A phenylalanine on a helix, with an arginine to either side along that helix, marks the site considered here. The target is a molybdopterin binding motif from Eubacteriales, and the binder is a nanobody of 119 residues.

Target sequence: MERYGAVSSQTAIEMAEGVKKIASTDIGIAVTGIAGPDGGTDEKPVGLIYIALAHNSGTETRELRLTGNRIRIRNMTSLNAFDMIRKYVMKMKG

Starting nanobody: EVQLQESGGGLVQAGGSLRLSCAASGRTSDLDIMGWFRQAPGKEREFVAEINLSGGSTYYADSVKGRFTISRDNAKNTVYLQMNSLKPEDTAVYYCAALSLAGEPRVYWGQGTQVTVSS

Predicted starting complex, target first:
Amino acid sequence: MERYGAVSSQTAIEMAEGVKKIASTDIGIAVTGIAGPDGGTDEKPVGLIYIALAHNSGTETRELRLTGNRIRIRNMTSLNAFDMIRKYVMKMKG
Amino acid sequence: EVQLQESGGGLVQAGGSLRLSCAASGRTSDLDIMGWFRQAPGKEREFVAEINLSGGSTYYADSVKGRFTISRDNAKNTVYLQMNSLKPEDTAVYYCAALSLAGEPRVYWGQGTQVTVSS
């Protein structure tokens, strides 16, 4: 996984669309970012996370700027990723 | 790499209870969230409940809050949905879902289990 040169919304979008193509579901999800404890820079700090959710109508993204240790950052990222899935599914029910 | 298998569906009278199970197998140590969705005939899939596997926090759709409970067996990568006070409107195929952020993030879906609530 590229930690610094690939931390962007565009990279997350491309990854999510690729995952959707090979996954067994209609949804692809991807995360890029810096969970720590090391690896951040001033421009791309630890806690900078991009999430993308690819689905049949397009691809949605979130940028997160999280604080705390690696465990907290991963936990918050997973909650946000699943929130995106939940909201997409809820919008589709009509 | 992760397979989800639902079980516990069936036919039940309104007001009754069922417990669904979702067993995860394969590379399960890195699952972050598991949850349940359902799809009624002619409708899109909708959210039911979720549980965060690191802290155990839960979240429910308004339509099931107070009637359904999601829980986890910490040792077995198995998630349960206890469904009480069932209504005909709960009739649907129930799908287990799981999210992993480890490595390449993935959403996994089970094959579904039918719940039919008769009046």

All structures and binding changes are computed predictions, not observations. Numbering runs sequentially along each chain rather than by an antibody scheme. Every replacement is made in the binder, and each variant is compared with the parent sequence, the best design so far, which stays in place until a variant improves on it.

In the first variant, I33Y is predicted to weaken binding greatly. The binder's Ile33, in CDR1, rests against target Ser78, Leu79 and the central Phe82. With tyrosine no reliable binding arrangement emerges, perhaps because the ring is too bulky.

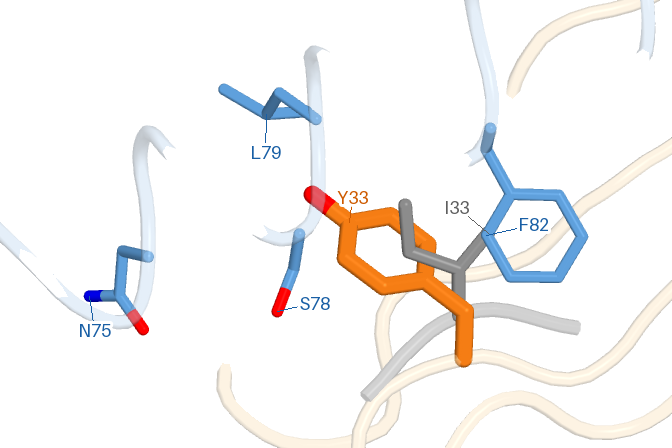
I33Y near target Ser78, Leu79 and Phe82, with the old side chain gray, the new one orange and target residues blue. In every panel, a dashed line is a polar contact in that particular model; the discussion ignores those that don't recur across predictions.

The binder is changed by I33L and S54Y, and predicted binding is impaired. The parent's Ser54 hydrogen-bonds to target Asn75, while the variant cannot be placed with confidence. Losing that bond or reshaping position 33 could be responsible.

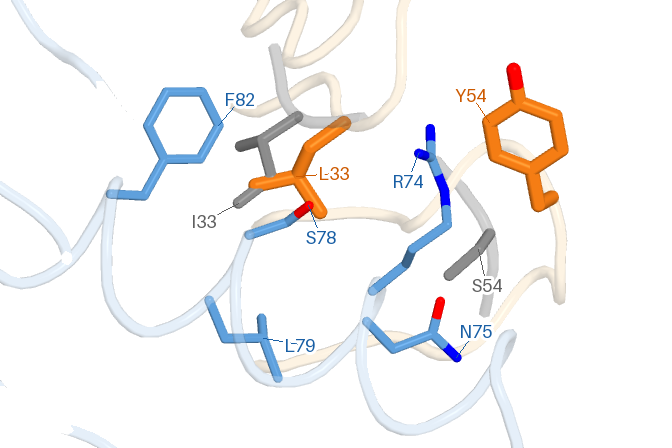
I33L and S54Y beside target Asn75, Ser78, Leu79 and Phe82.

The variant with P105A and V107L is predicted to bind more strongly and becomes the parent sequence. In CDR3, alanine keeps proline's contact with target Ile29 but gives up Ala30 and Val31. Leucine retains target Ile85 and also reaches Ile27. That longer hydrophobic reach may help, although neither replacement is tested alone.

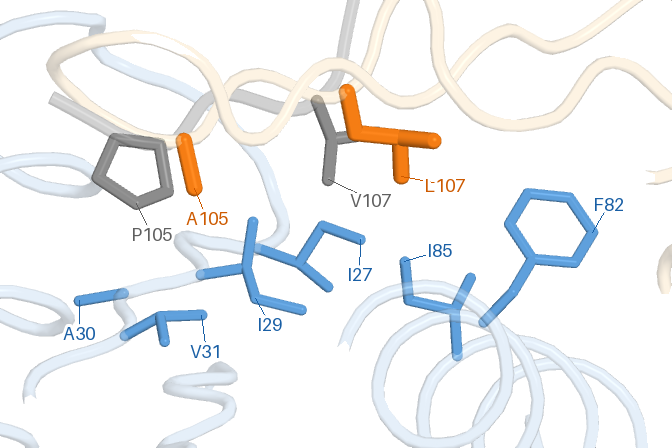
P105A and V107L with target Ile27, Ile29, Val31 and Ile85.

Carrying L101I, the binder outperforms its parent in modelled binding, and the replacement is kept. Leucine touches target Thr77 and Ser78, and isoleucine adds Val31 and Arg74. Branching nearer the backbone seems to fit better between the target's strand and helix.

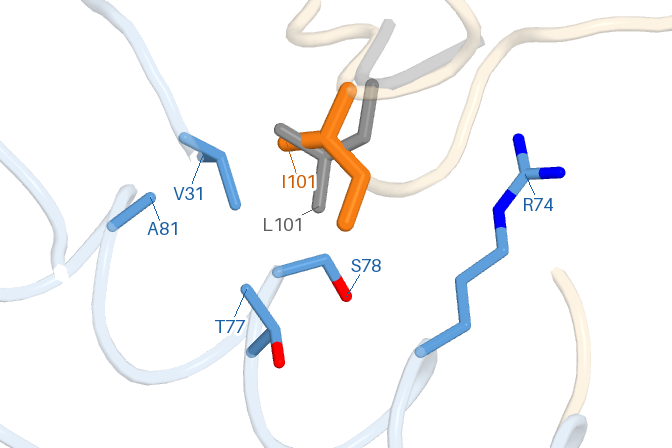
L101I among target Val31, Arg74, Thr77 and Ser78.

The computed effect of I33M with L99D is severely detrimental, and no dependable complex is found. The parent's Leu99 lies against target Ser78, Ala81 and Phe82. Burying a carboxylate there would probably be costly, though the methionine may share the blame.

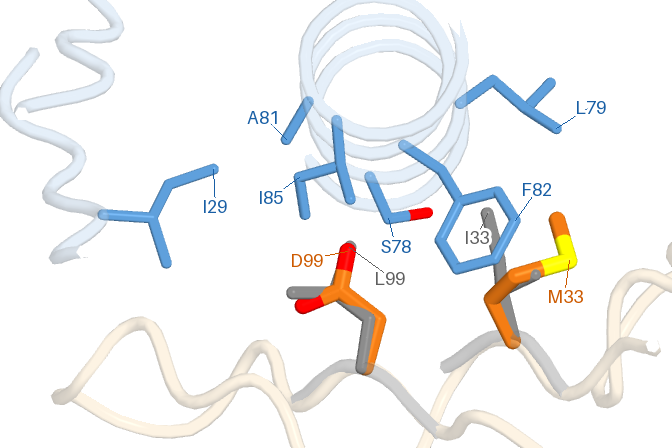
I33M and L99D, laid onto the parent's pose, near target Ser78, Ala81 and Phe82.

Together, N52L and L99N are expected to lower affinity sharply. The parent's Asn52 touches target Leu79, but the variant's placement is too uncertain to assign contacts. Asparagine at binder position 99 is uncharged, so polarity alone may suit that patch poorly, unless the fault lies with N52L.

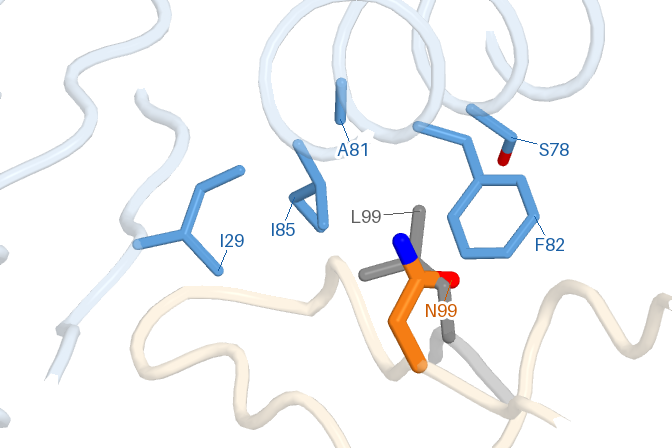
L99N beside target Ser78, Ala81 and Phe82.

The pair L99I and A102T is predicted to weaken binding greatly. Isoleucine keeps target Ala81 and Phe82 but loses Ser78, while threonine hydrogen-bonds to target Arg74, which alanine only grazes. Elsewhere, binder Glu46 gains a salt bridge to target Lys93, and binder Phe47 leaves target Met90. Leucine's shape may matter, though its loss cannot be separated from the effect of threonine.

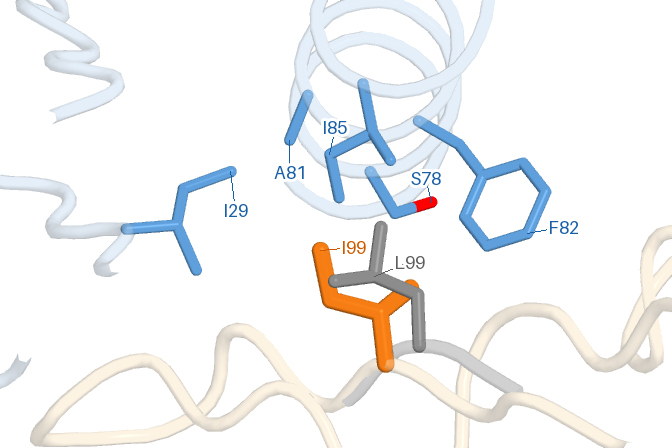
L99I against target Ser78, Ala81 and Phe82.

The binder is changed by S54I and I101T, and modelled binding declines. Ile54 of the binder makes firmer contact with target Asn75 than serine does, and binder Ala105 picks up target Val31. Threonine, however, loses target Arg74 and Thr77, a cost that plausibly outweighs those gains.

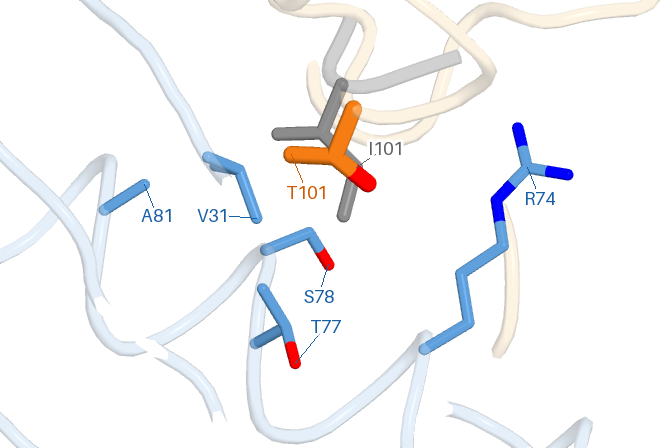
I101T with target Val31, Arg74, Thr77 and Ser78.

The variant with N52H and G55L is predicted to bind more strongly, and both CDR2 replacements are carried forward. Histidine keeps target Leu79, adds Asn75 and hydrogen-bonds to Ser78. Leucine covers target Asn75 and Leu79, where glycine has no steady contact. Either could supply the benefit. In the framework, binder Glu46 gains the bridge to target Lys93, while binder Phe37 and Arg45 lose target Arg86 and Val89, respectively.

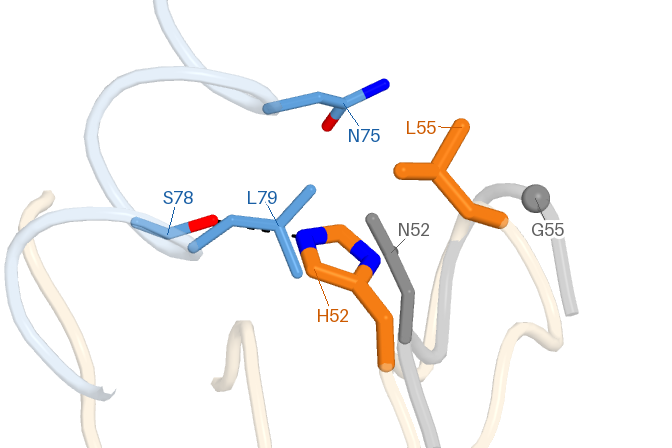
N52H and G55L beside target Asn75, Ser78 and Leu79.

Carrying H52I and A105V, the binder falls far below its parent in predicted binding. Valine adds target Ala30 and Val31, but isoleucine retains only target Leu79 and cannot form histidine's hydrogen bond. Among other shifts, binder Leu55 loses target Leu79 and binder Tyr59 moves there from target Arg86. A disturbed CDR2 may explain the decline.

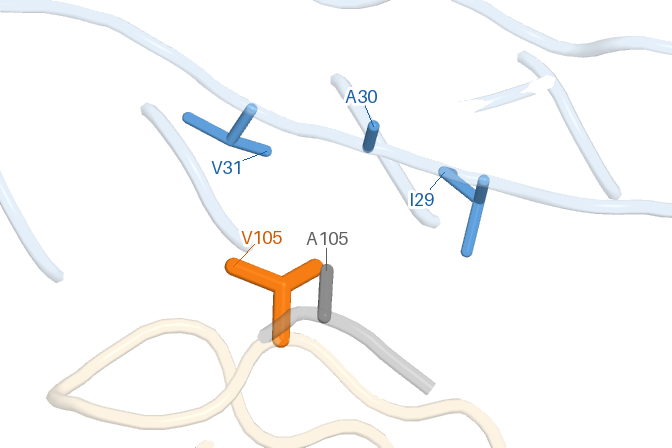
A105V along target Ile29, Ala30 and Val31.

The computed effect of D30Q with A102E is about neutral, so the parent sequence stands. Binder position 30 bonds to target Arg74 through its backbone, which glutamine preserves. Glutamate adds a salt bridge to that arginine, possibly offset by the lost bridge between binder Glu46 and target Lys93.

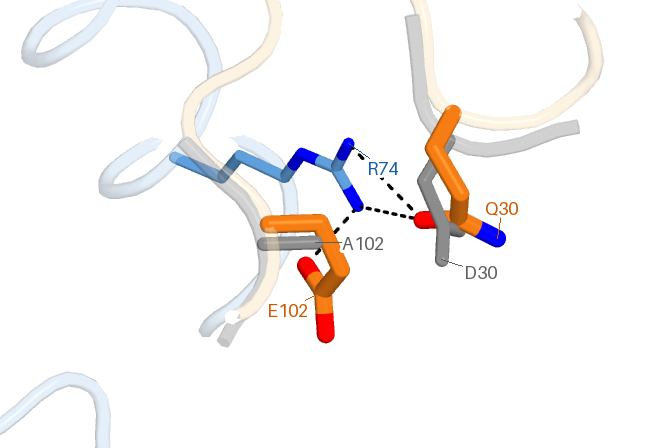
D30Q and A102E around target Arg74.

Together, L55V and I101Y are expected to lower affinity steeply. The shorter valine holds target Asn75 but no longer reaches Leu79. Tyrosine gains a backbone hydrogen bond with target Arg74 yet loses Ser78. Elsewhere, binder Asp32 hydrogen-bonds to that serine and framework contacts shift. Poorer packing on the helix, from either replacement, is a likely cause.

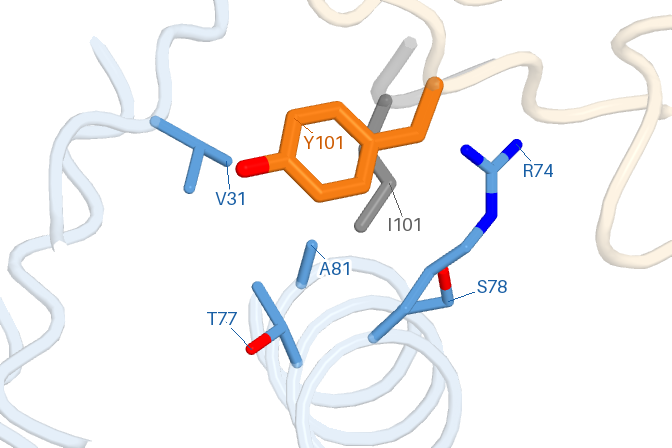
I101Y among target Val31, Arg74, Thr77 and Ser78.

D30R is predicted to leave binding essentially unchanged and is not retained. The backbone bond to target Arg74 survives despite the nearby like charge, although the bridge to target Lys93 disappears. Neither this side chain nor that bridge appears decisive.

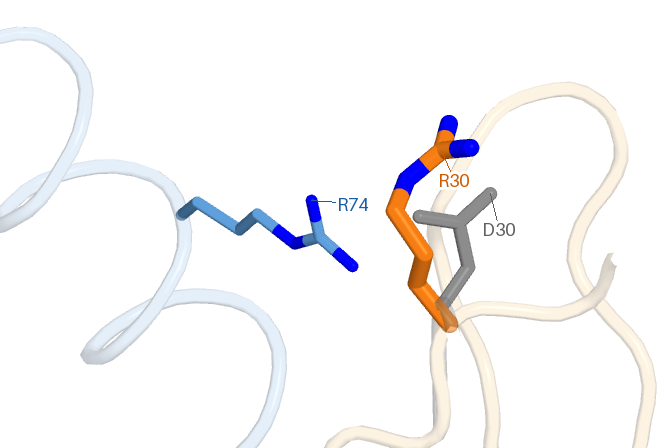
D30R next to target Arg74.

The binder is changed by A105R, and predicted binding suffers. Alanine sits against target Ile29, whereas arginine merely brushes Met15, Ile29 and Val31, and the bridge to target Lys93 is lost. A long, charged side chain seems ill suited to this nonpolar surface.

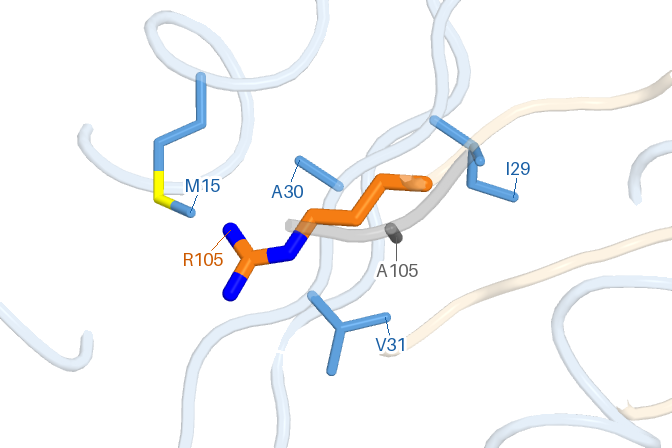
A105R near target Met15, Ile29 and Val31.

The A105Y variant is modelled as binding less strongly than its parent. Tyrosine reaches target Met15, Ala30 and Val31 but abandons Ile29. Binder Leu99 also loses target Ser78, and the bridge to target Lys93 goes. The ring may win its contacts at the expense of neighboring packing.

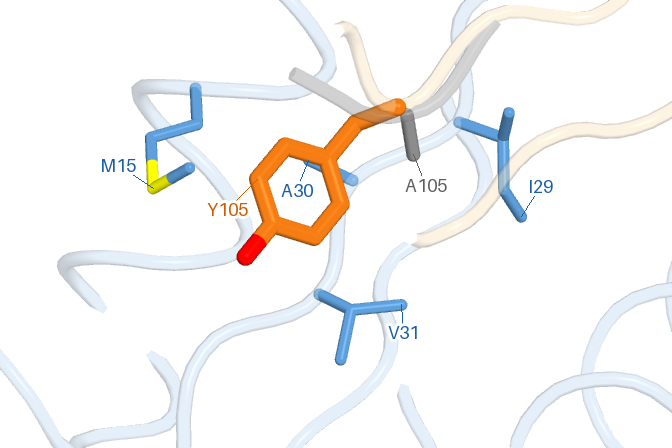
A105Y near target Met15, Ile29, Ala30 and Val31.

Carrying H52F and Y59F, the binder greatly underperforms its parent in predicted binding. Binder Phe52 still touches target Asn75 and Leu79 but cannot hydrogen-bond to Ser78. Binder Phe59 loses tyrosine's contact with target Arg86, and binder Leu55 comes away from the helix. The polar groups of one or both original rings may help seat CDR2.

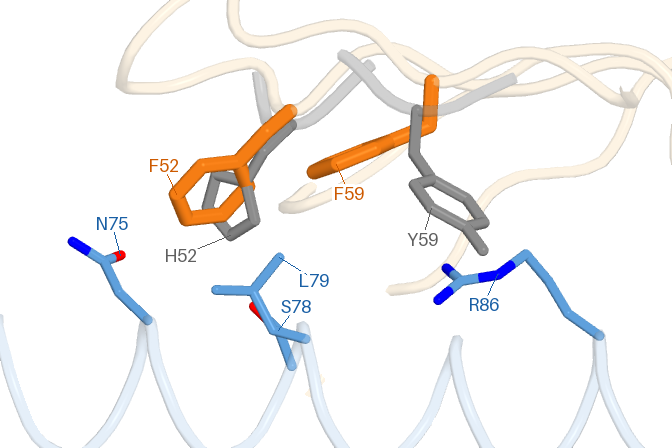
H52F and Y59F with target Asn75, Ser78, Leu79 and Arg86.

The computed effect of Y59W with I101D is strongly detrimental. Tryptophan only skims target Arg86, and aspartate trades isoleucine's broad packing for a glancing contact with target Arg74. Binder Asp30, Glu46 and Leu55 also lose contacts. Position 101 seems to need nonpolar bulk more than a charge opposite to arginine's, though tryptophan may contribute to the loss.

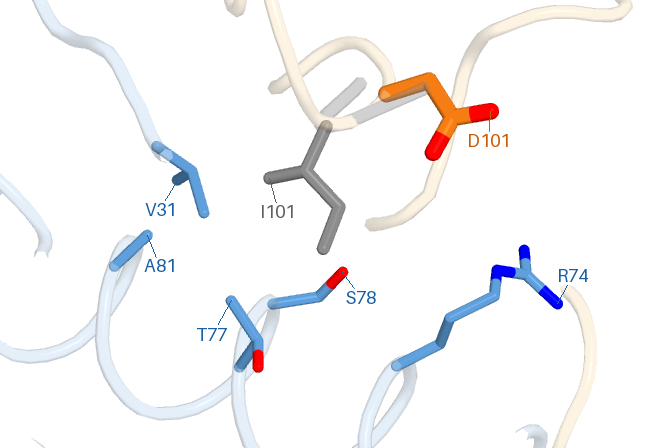
I101D near target Val31, Arg74, Thr77 and Ser78.

The best design overall carries N52H, G55L, L101I, P105A and V107L. It is predicted to bind far better than the starting nanobody, with moderate confidence in the modelled interface.

Final nanobody: EVQLQESGGGLVQAGGSLRLSCAASGRTSDLDIMGWFRQAPGKEREFVAEIHLSLGSTYYADSVKGRFTISRDNAKNTVYLQMNSLKPEDTAVYYCAALSIAGEARLYWGQGTQVTVSS

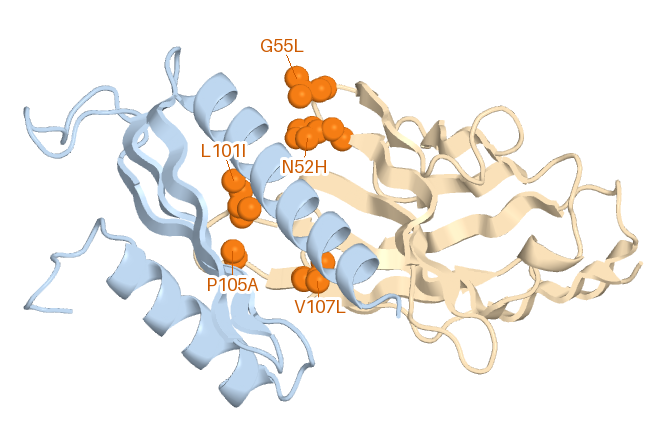
The final complex, with the target pale blue, the binder pale orange and the replaced side chains as orange spheres.

The predictions favor closely fitting aliphatic side chains along the target's helix: binder Ile33 and Leu99 around target Ser78 and Phe82, Ile101 between helix and strand, and Leu107 reaching target Ile27 and Ile85. In CDR2 they favor a hydrogen-bonding histidine at position 52, leucine at 55 over target Leu79, and tyrosine at 59 against target Arg86. Apart from positions 33 and 101, these preferences rest on paired replacements. Binder Asp32 and Glu50 form salt bridges with target Arg74 and Arg86 but are never varied, while binder position 30 tolerates a change of charge. The predictions argue against tyrosine at binder positions 33 and 101, polar or acidic side chains at 99 and 101, and large ones at 105, where alanine suffices.